# A nanobody against a glutaredoxin-domain protein

The target was a glutaredoxin domain-containing protein from unclassified Candidatus Peregrinibacteria, possibly one domain of a longer chain. Its site combined several loops with parts of neighbouring helices.

Target sequence: MSIDLYTTPTCGYCKQLKAVLQEKKIAYVAHDVTTSEKDFNVMQEATNGGTSVPVTVIDKGTPKQQVAVGFDDAMALLKLS

Starting nanobody: QVQLVESGGGLVQAGGSLRLSCAASGSDSVIYTMGWYRQAPGKQRELVAAIKLFGSPEYADSVKGRFTLSRDNAKNTVYLQMNSLKPEDTAVYYCNVYVGREYWGQGTQVTVSS

Computed backbone of the complex, before any changes:
């Protein structure tokens, strides 16, 4: 299982989600969409043009890929709520 | 949701300079477009300058070469350097951001005396 987060530096819920994953020792890759147009475009495609962060992508690029938008949906998708 | 904090306005003599700043906070969204509009008494609000997340600044013709817009993406902050100010630049300057909809600052007065 891979976890990719699409975040910004000023996003409070992004920091909160990272803190939860770090505390629970869950591996993830964070993508700052303010510094990478490629990563911004990936986030846009996954969310059909959404601008809300964090965006959590599970099993990126596979048939099992799942996407959550926002902190609460990420927690639910990861079964951490 | 989005809160905008503007600063840097004031009174300045013609030919002088001012630097406006606008910091956006409280956003759990990517702020794609940031910029400045201005409104003089009795006139419509007009675009001064705008910049997209991955783009070059765009300017109104009346300010090209005198005003420089820059953006600090990590701080969600935009800066407007206003040089060679003229009395016709006198207006309330409004920060504007687009995040699915437009958000506006409260405005900061710029007054250029002759």
């Amino acid at each position: 299982m891979s976890i990719d987060l699409y975040t910004t530096p000023t996003c409070g819920y992004c920091k909160q989600l990272k803190a939860v994953l770090q505390e629970k020792k869950i591996a993830y890759v964070a993508h700052d969409v303010t510094t990478s147009e490629k990563d911004f475009n990936v986030m846009q495609e996954a969310t059909n043009g959404g601008t809300s962060v964090p965006v959590t992508v599970i099993d990126k690029g596979t048939p099992k890929q799942q996407v959550a938008v926002g902190f609460d949906d990420a927690m639910a998708l990861l079964k951490l709520s | 949701q989005v809160q905008l904090v503007e600063s840097g306005g004031g009174l300045v003599q013609a030919g002088g300079s001012l630097r406006l700043s606008c910091a956006a906070s409280g956003s759990d969204s990517v702020i794609y477009t940031m910029g400045w509009y201005r409104q003089a008494p009795g006139k419509q609000r007009e675009l001064v300058a705008a910049i997209k997340l991955f783009g070059s600044p765009e300017y109104a013709d009346s300010v090209k070469g005198r005003f420089t817009l820059s953006r600090d993406n990590a701080k969600n902050t935009v800066y407007l350097q206003m040089n060679s100010l003229k009395p016709e630049d006198t207006a309330v300057y409004y920060c504007n951001v687009y995040v699915g909809r437009e958000y506006w600052g409260q405005g900061t007065q710029v007054t250029v005396s002759s």

Residues are numbered sequentially along each chain, without an antibody numbering scheme. All structures and binding outcomes here were computed, and none was tested by experiment.

In the starting model, the binder's Val30, Tyr32, Leu53 and Phe54 gathered around the target's Phe40, with Phe54 also covering target Thr34, Ser36 and Glu37. Binder Asp28 and Val30 made backbone hydrogen bonds to target Val53 and Thr51, respectively. From the framework, Asn73 hydrogen-bonded to the backbone of target Thr34, and Asn76 to target Thr10.

## The surface around the target's Phe40

In round 1, the Y32I variant was predicted to outperform the starting design. In CDR1, Tyr32 had rested against the target's Phe40. Ile32 kept that contact and added target Thr51, while binder Asp28 gained target Cys11. A compact, branched hydrocarbon probably fitted between ring and threonine better than a bulky phenol. This variant became the running best.

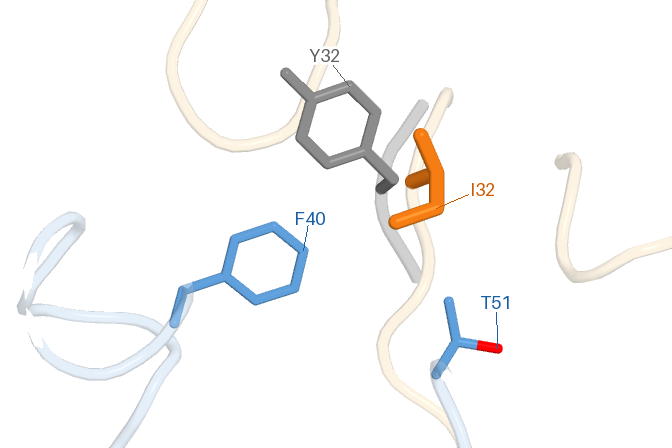
Y32I beside target Phe40 and Thr51, with the old side chain gray, the new one orange and target residues blue. Here and below, any dashes link polar atoms that lie close in one sampled model; a bond that most other predictions lack is treated as absent in the text.

Round 2 made L53M+F54L in CDR2, and predicted recognition of the target deteriorated sharply. Met53 extended from target Phe40 to Val33 and Thr34. Leu54 still lay along the target's Thr34 to Glu37 but lost Phe40, as did binder Ile32. Losing the contact between aromatic rings was a plausible cause, though the paired edits prevented firm attribution.

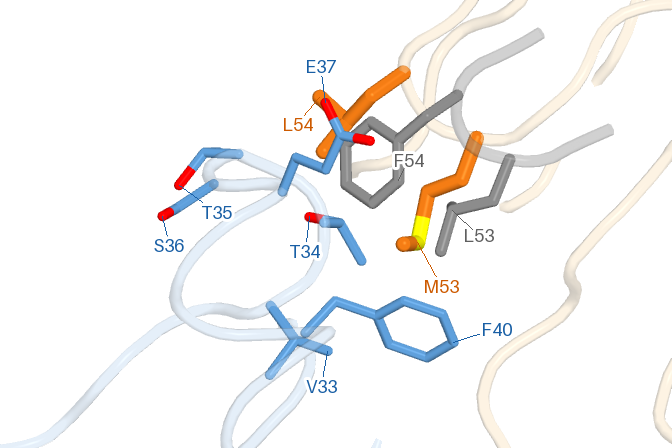
L53M+F54L with target Val33 to Glu37 and Phe40.

In round 3, with F54N alone, modelled engagement of the target waned greatly. Asn54 hydrogen-bonded to the backbone of target Thr35 and stayed against Glu37, but gave up the target's Thr34, Ser36 and Phe40. A small polar amide apparently could not replace the broad face of a ring, even with a new hydrogen bond.

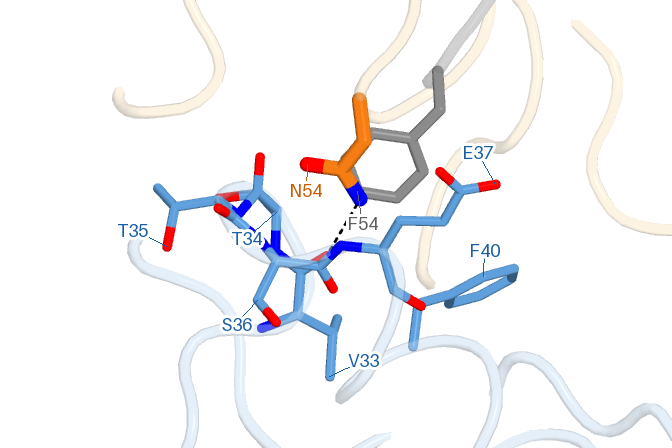
F54N with target Val33 to Glu37 and Phe40.

Round 4's D28S+F54V substitutions greatly reduced predicted affinity. In the running best, Asp28 hydrogen-bonded to the backbone of target Gly12 and Tyr13, and Phe54 reached from target Thr34 to Phe40. Both replacements were shorter and may have fallen short of those partners, but the variant could not be placed reliably, so its contacts were unknown.

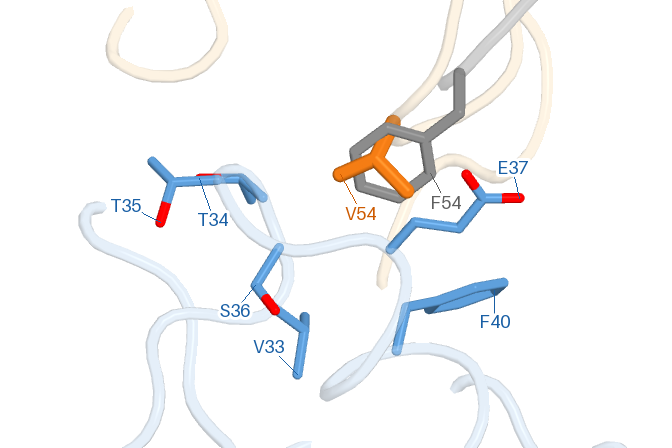
F54V with target Val33 to Glu37 and Phe40.

With V30L+F54I in round 5, binding was expected to be far poorer. Both original residues had touched the target's Phe40, and again no dependable model of the complex emerged. Since both replacements were hydrophobic, nonpolar character alone seemed insufficient here.

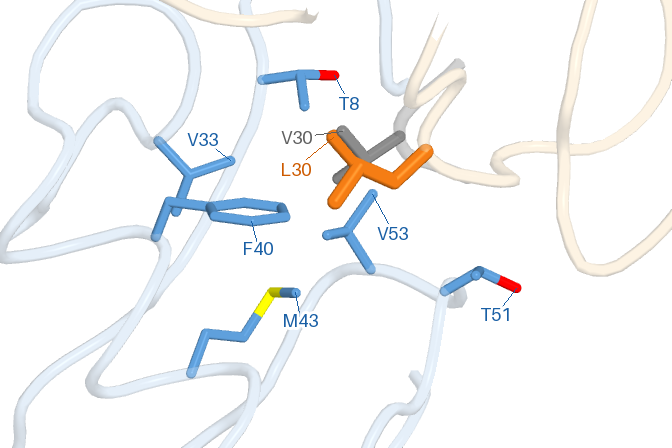
V30L with target Thr8, Val33, Phe40, Met43, Thr51 and Val53.

## CDR1 and the target's loops

In round 6, the S27N+D28M variant's predicted binding fell below the running best. Asn27, like serine, only grazed target Thr10 and Cys11. Met28 retained contact with target Tyr13 and the backbone bond to target Val53, but lost Cys11 and the hydrogen bonds to the Gly12 and Tyr13 backbone. A carboxylate suits the exposed backbone amides at the start of a helix, and methionine's inability to take that role probably contributed.

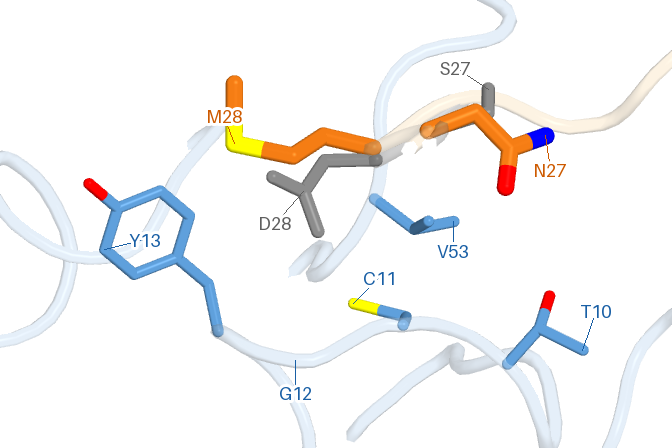
S27N+D28M with target Thr10 to Tyr13 and Val53.

Round 7 made V30P+V99D, and computed recognition deteriorated. Pro30 touched target Thr8, Val33 and Val53, but lost Phe40 and the backbone bond to Thr51, as might be expected of a residue with no amide hydrogen. Binder Asp28 also lost its hold on target Gly12 and its packing with Tyr13. In CDR3, Asp99 stayed at the fringe of target Thr51, and the effect of its charge could not be separated.

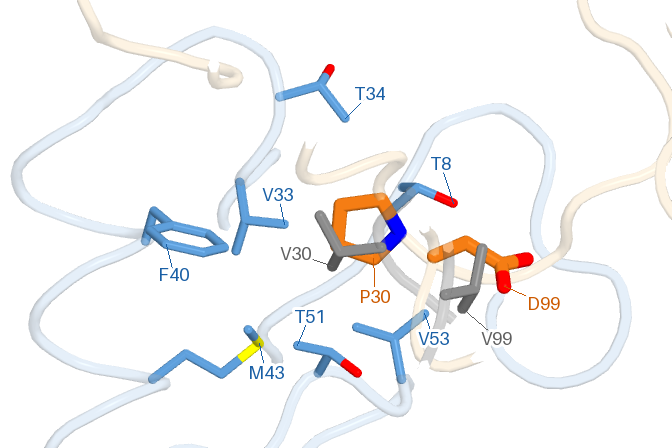
V30P+V99D with target Thr8, Val33, Thr34, Phe40, Met43, Thr51 and Val53.

In round 8, predicted engagement by the V30F+S56P variant waned steeply. Phe30 kept valine's contacts and added packing with target Thr8, Met43, Thr51 and Val53, yet binder Ile32 lost target Phe40. The ring may have crowded its neighbours. Alternatively, Pro56, which like serine made no lasting target contact, may have distorted CDR2.

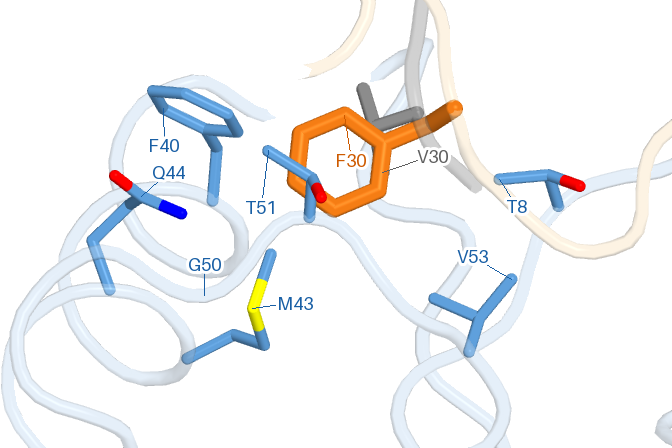
V30F with target Thr8, Phe40, Met43, Gln44, Gly50, Thr51 and Val53.

## CDR2 and the target's Val33 to Phe40 stretch

Round 9's L53M+F54R substitutions strongly reduced modelled affinity. Met53 kept target Phe40 and added Thr34. Arg54 followed the target's Thr34 to Glu37 and hydrogen-bonded to the Val33 backbone, but left Phe40 and formed no salt bridge with Glu37. As with asparagine, a new polar bond did not appear to repay the loss of the ring.

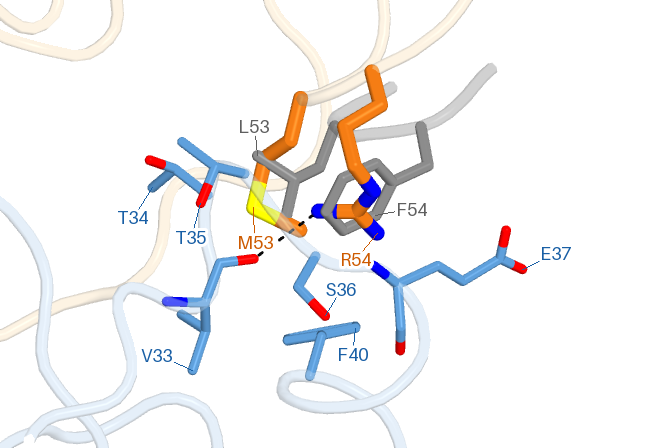
L53M+F54R with target Val33 to Glu37 and Phe40.

With S29L+L53F in round 10, binding was expected to be comparable, and the running best stood. Leu29, like serine, merely skimmed target Thr51 to Val53. Phe53 kept target Phe40 and added Val33 and Thr34, while binder Phe54 lost Thr34 and Asn73 lost its hydrogen bond there. The larger ring seemed to trade contacts with its neighbours for no net gain.

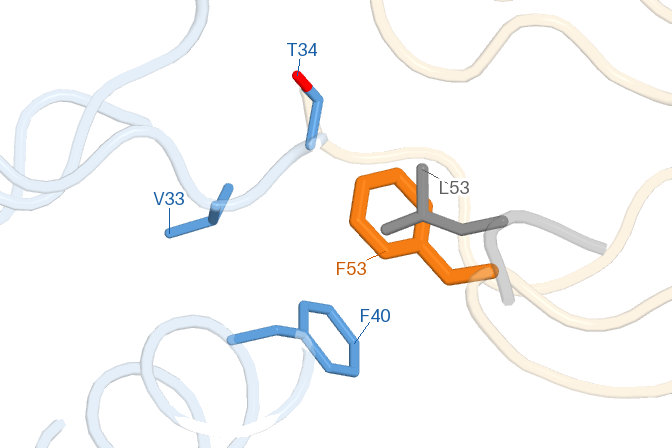
L53F with target Val33, Thr34 and Phe40.

## CDR1 and CDR3 beside the target's Thr51

In round 11, the S29G+V30A variant was predicted to underperform the running best. Gly29 remained as peripheral as serine. Ala30 preserved the backbone bond to target Thr51 but no longer reached Phe40, and binder Asp28 lost target Cys11 and Gly12. Less nonpolar surface, a more flexible loop, or both could have been responsible.

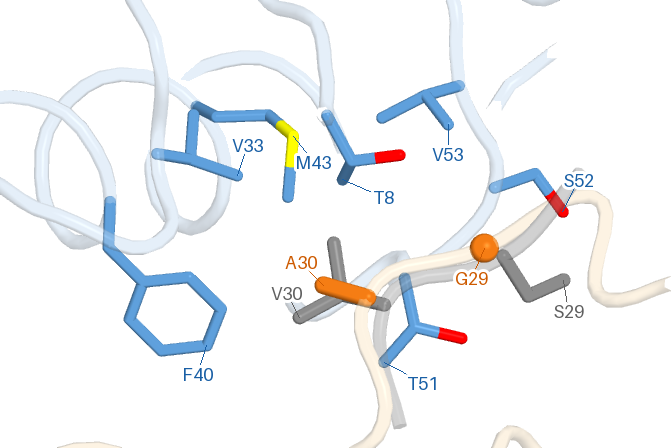
S29G+V30A with target Thr8, Val33, Phe40, Met43 and Thr51 to Val53.

Round 12 made V30A alone, and predicted recognition again deteriorated. This time Ala30 kept both the target's Phe40 and the Thr51 backbone bond, so lost contacts did not explain the result. Valine's branched side chain presumably filled the space more fully than a methyl group.

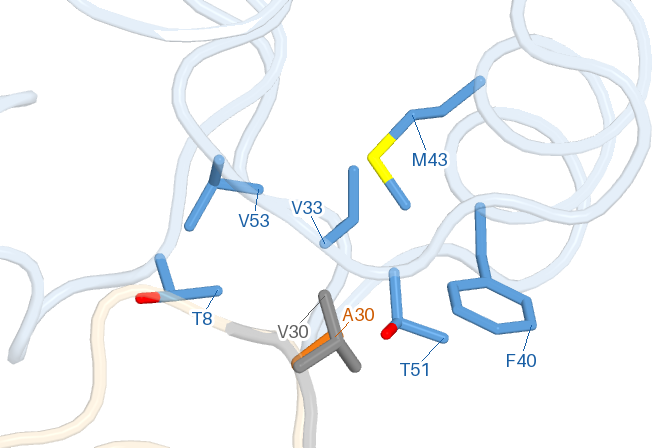
V30A with target Thr8, Val33, Phe40, Met43, Thr51 and Val53.

In round 13, computed engagement by the Y98R+V99P variant persisted essentially unchanged, and neither CDR3 edit was kept. Position 98 made no consistent target contact as tyrosine or arginine, and Pro99, like valine, only brushed target Thr51. Binder Asp28 lost target Cys11 and Gly12 without evident net cost.

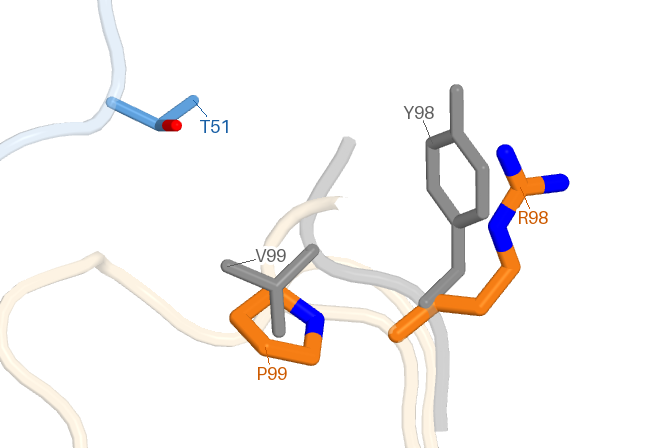
Y98R+V99P with target Thr51.

## CDR2 and the rim of the site

Round 14's S29I+F54L substitutions reduced predicted affinity. Ile29 stayed marginal, adding only a light touch on target Thr8. Leu54 held target Thr35 to Glu37 but lost Thr34 and Phe40. The decline was milder than in round 2, yet both leucine variants lacked the contact between position 54 and the target's ring.

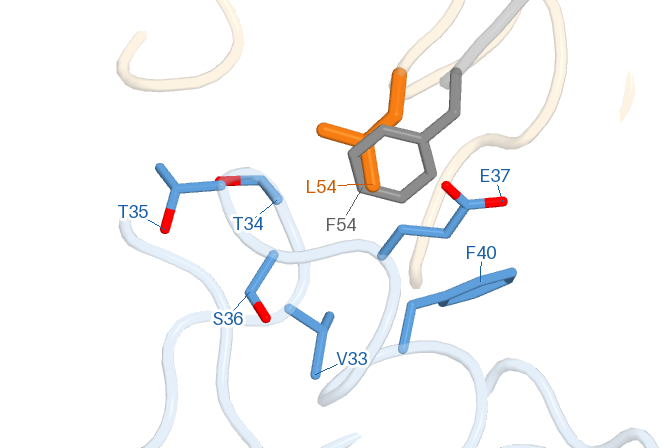
F54L with target Val33 to Glu37 and Phe40.

With D28V+F54V in round 15, binding was expected to be much poorer. The edits removed both the carboxylate facing target Gly12 and Tyr13 and the ring facing target Phe40. As in round 4, the binder found no trustworthy position, and the loss could not be divided between the edits.

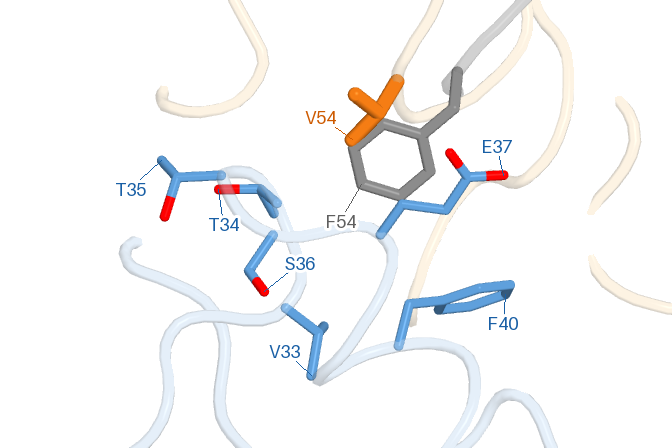
F54V with target Val33 to Glu37 and Phe40.

In round 16, the E58D+V99P variant's predicted binding surpassed the running best, and both edits were carried forward. Position 58 in CDR2 remained without a regular target contact, and Pro99 still only brushed target Thr51. Elsewhere, binder Ser29 settled against target Thr51 and Val30 against target Val33, while Asp28 lost target Cys11 and Gly12. The benefit may have come indirectly through loop shape. Since V99P had also appeared in the neutral round 13, neither edit could be credited alone.

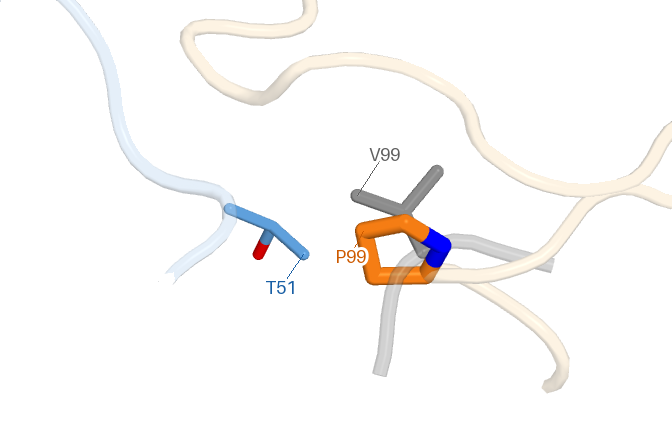
V99P with target Thr51.

Round 17 made L53M alone, and modelled recognition continued about unaltered, so leucine stayed. Met53 kept target Phe40 and added Thr34 without evident benefit. Although this was a later background, the result suggested that the losses in rounds 2 and 9 came mainly from replacing Phe54.

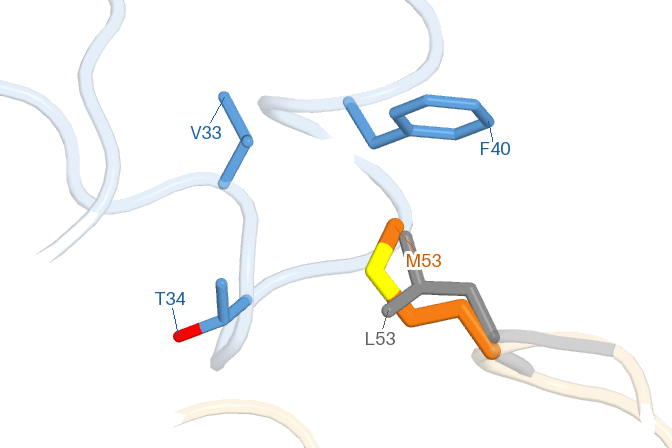
L53M with target Val33, Thr34 and Phe40.

In round 18, predicted engagement by the S27Q+L53I variant intensified, making it the running best. Gln27 gave up serine's slight contact with target Thr10, and Ile53 met target Phe40 as leucine had. Meanwhile, binder Asp28 regained target Cys11 and its hydrogen bonds to the Gly12 and Tyr13 backbone. Better seating of CDR1 was a possible explanation, but the edits were not tested separately.

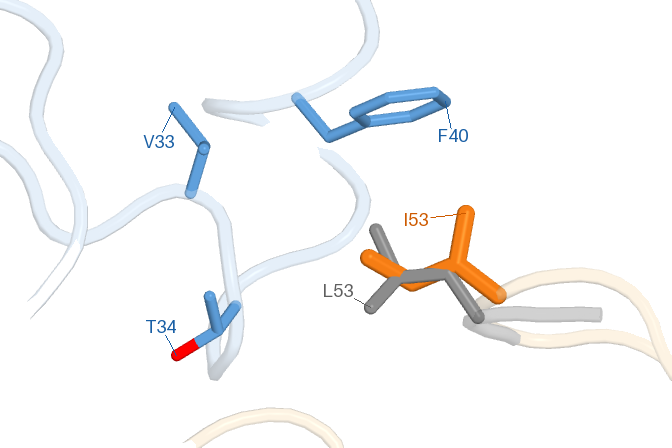
L53I with target Val33, Thr34 and Phe40.

## The interface as a whole

The best design overall carried S27Q+Y32I+L53I+E58D+V99P. It was predicted to bind far better than the start, with a confidently modelled interface.

Final nanobody: QVQLVESGGGLVQAGGSLRLSCAASGQDSVIITMGWYRQAPGKQRELVAAIKIFGSPDYADSVKGRFTLSRDNAKNTVYLQMNSLKPEDTAVYYCNVYPGREYWGQGTQVTVSS

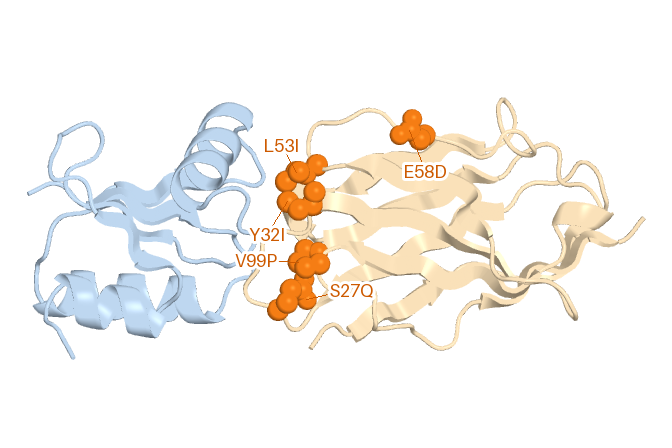
The final complex, with the target pale blue, the binder pale orange and side chains that differ from the start as orange spheres.

The predictions favored a nonpolar cluster around the target's Phe40. Binder position 54 called for phenylalanine, spanning that ring and target Thr34 to Glu37, and every variant with an aliphatic, polar or charged replacement fared worse. Position 30 favored valine, touching target Val33, Phe40 and Met43 while its backbone bonded to Thr51. Isoleucine was preferred to tyrosine at 32. Position 53 tolerated several hydrophobic side chains and ended as isoleucine.

Around this cluster, the favored design kept Asp28 against the backbone of target Gly12 and Tyr13, although that position was only ever edited in pairs and its bonds varied between models. Framework Asn73 and Asn76, never edited, held target Thr34 and Thr10, and Pro99 rested on target Thr51. The predictions argued against giving up the ring at 54, against shrinking Val30 and, less certainly, against replacing Asp28 or putting proline or a larger residue at 30. Extra contacts brought no reliable gain when they came at the expense of the fit around the target's Phe40.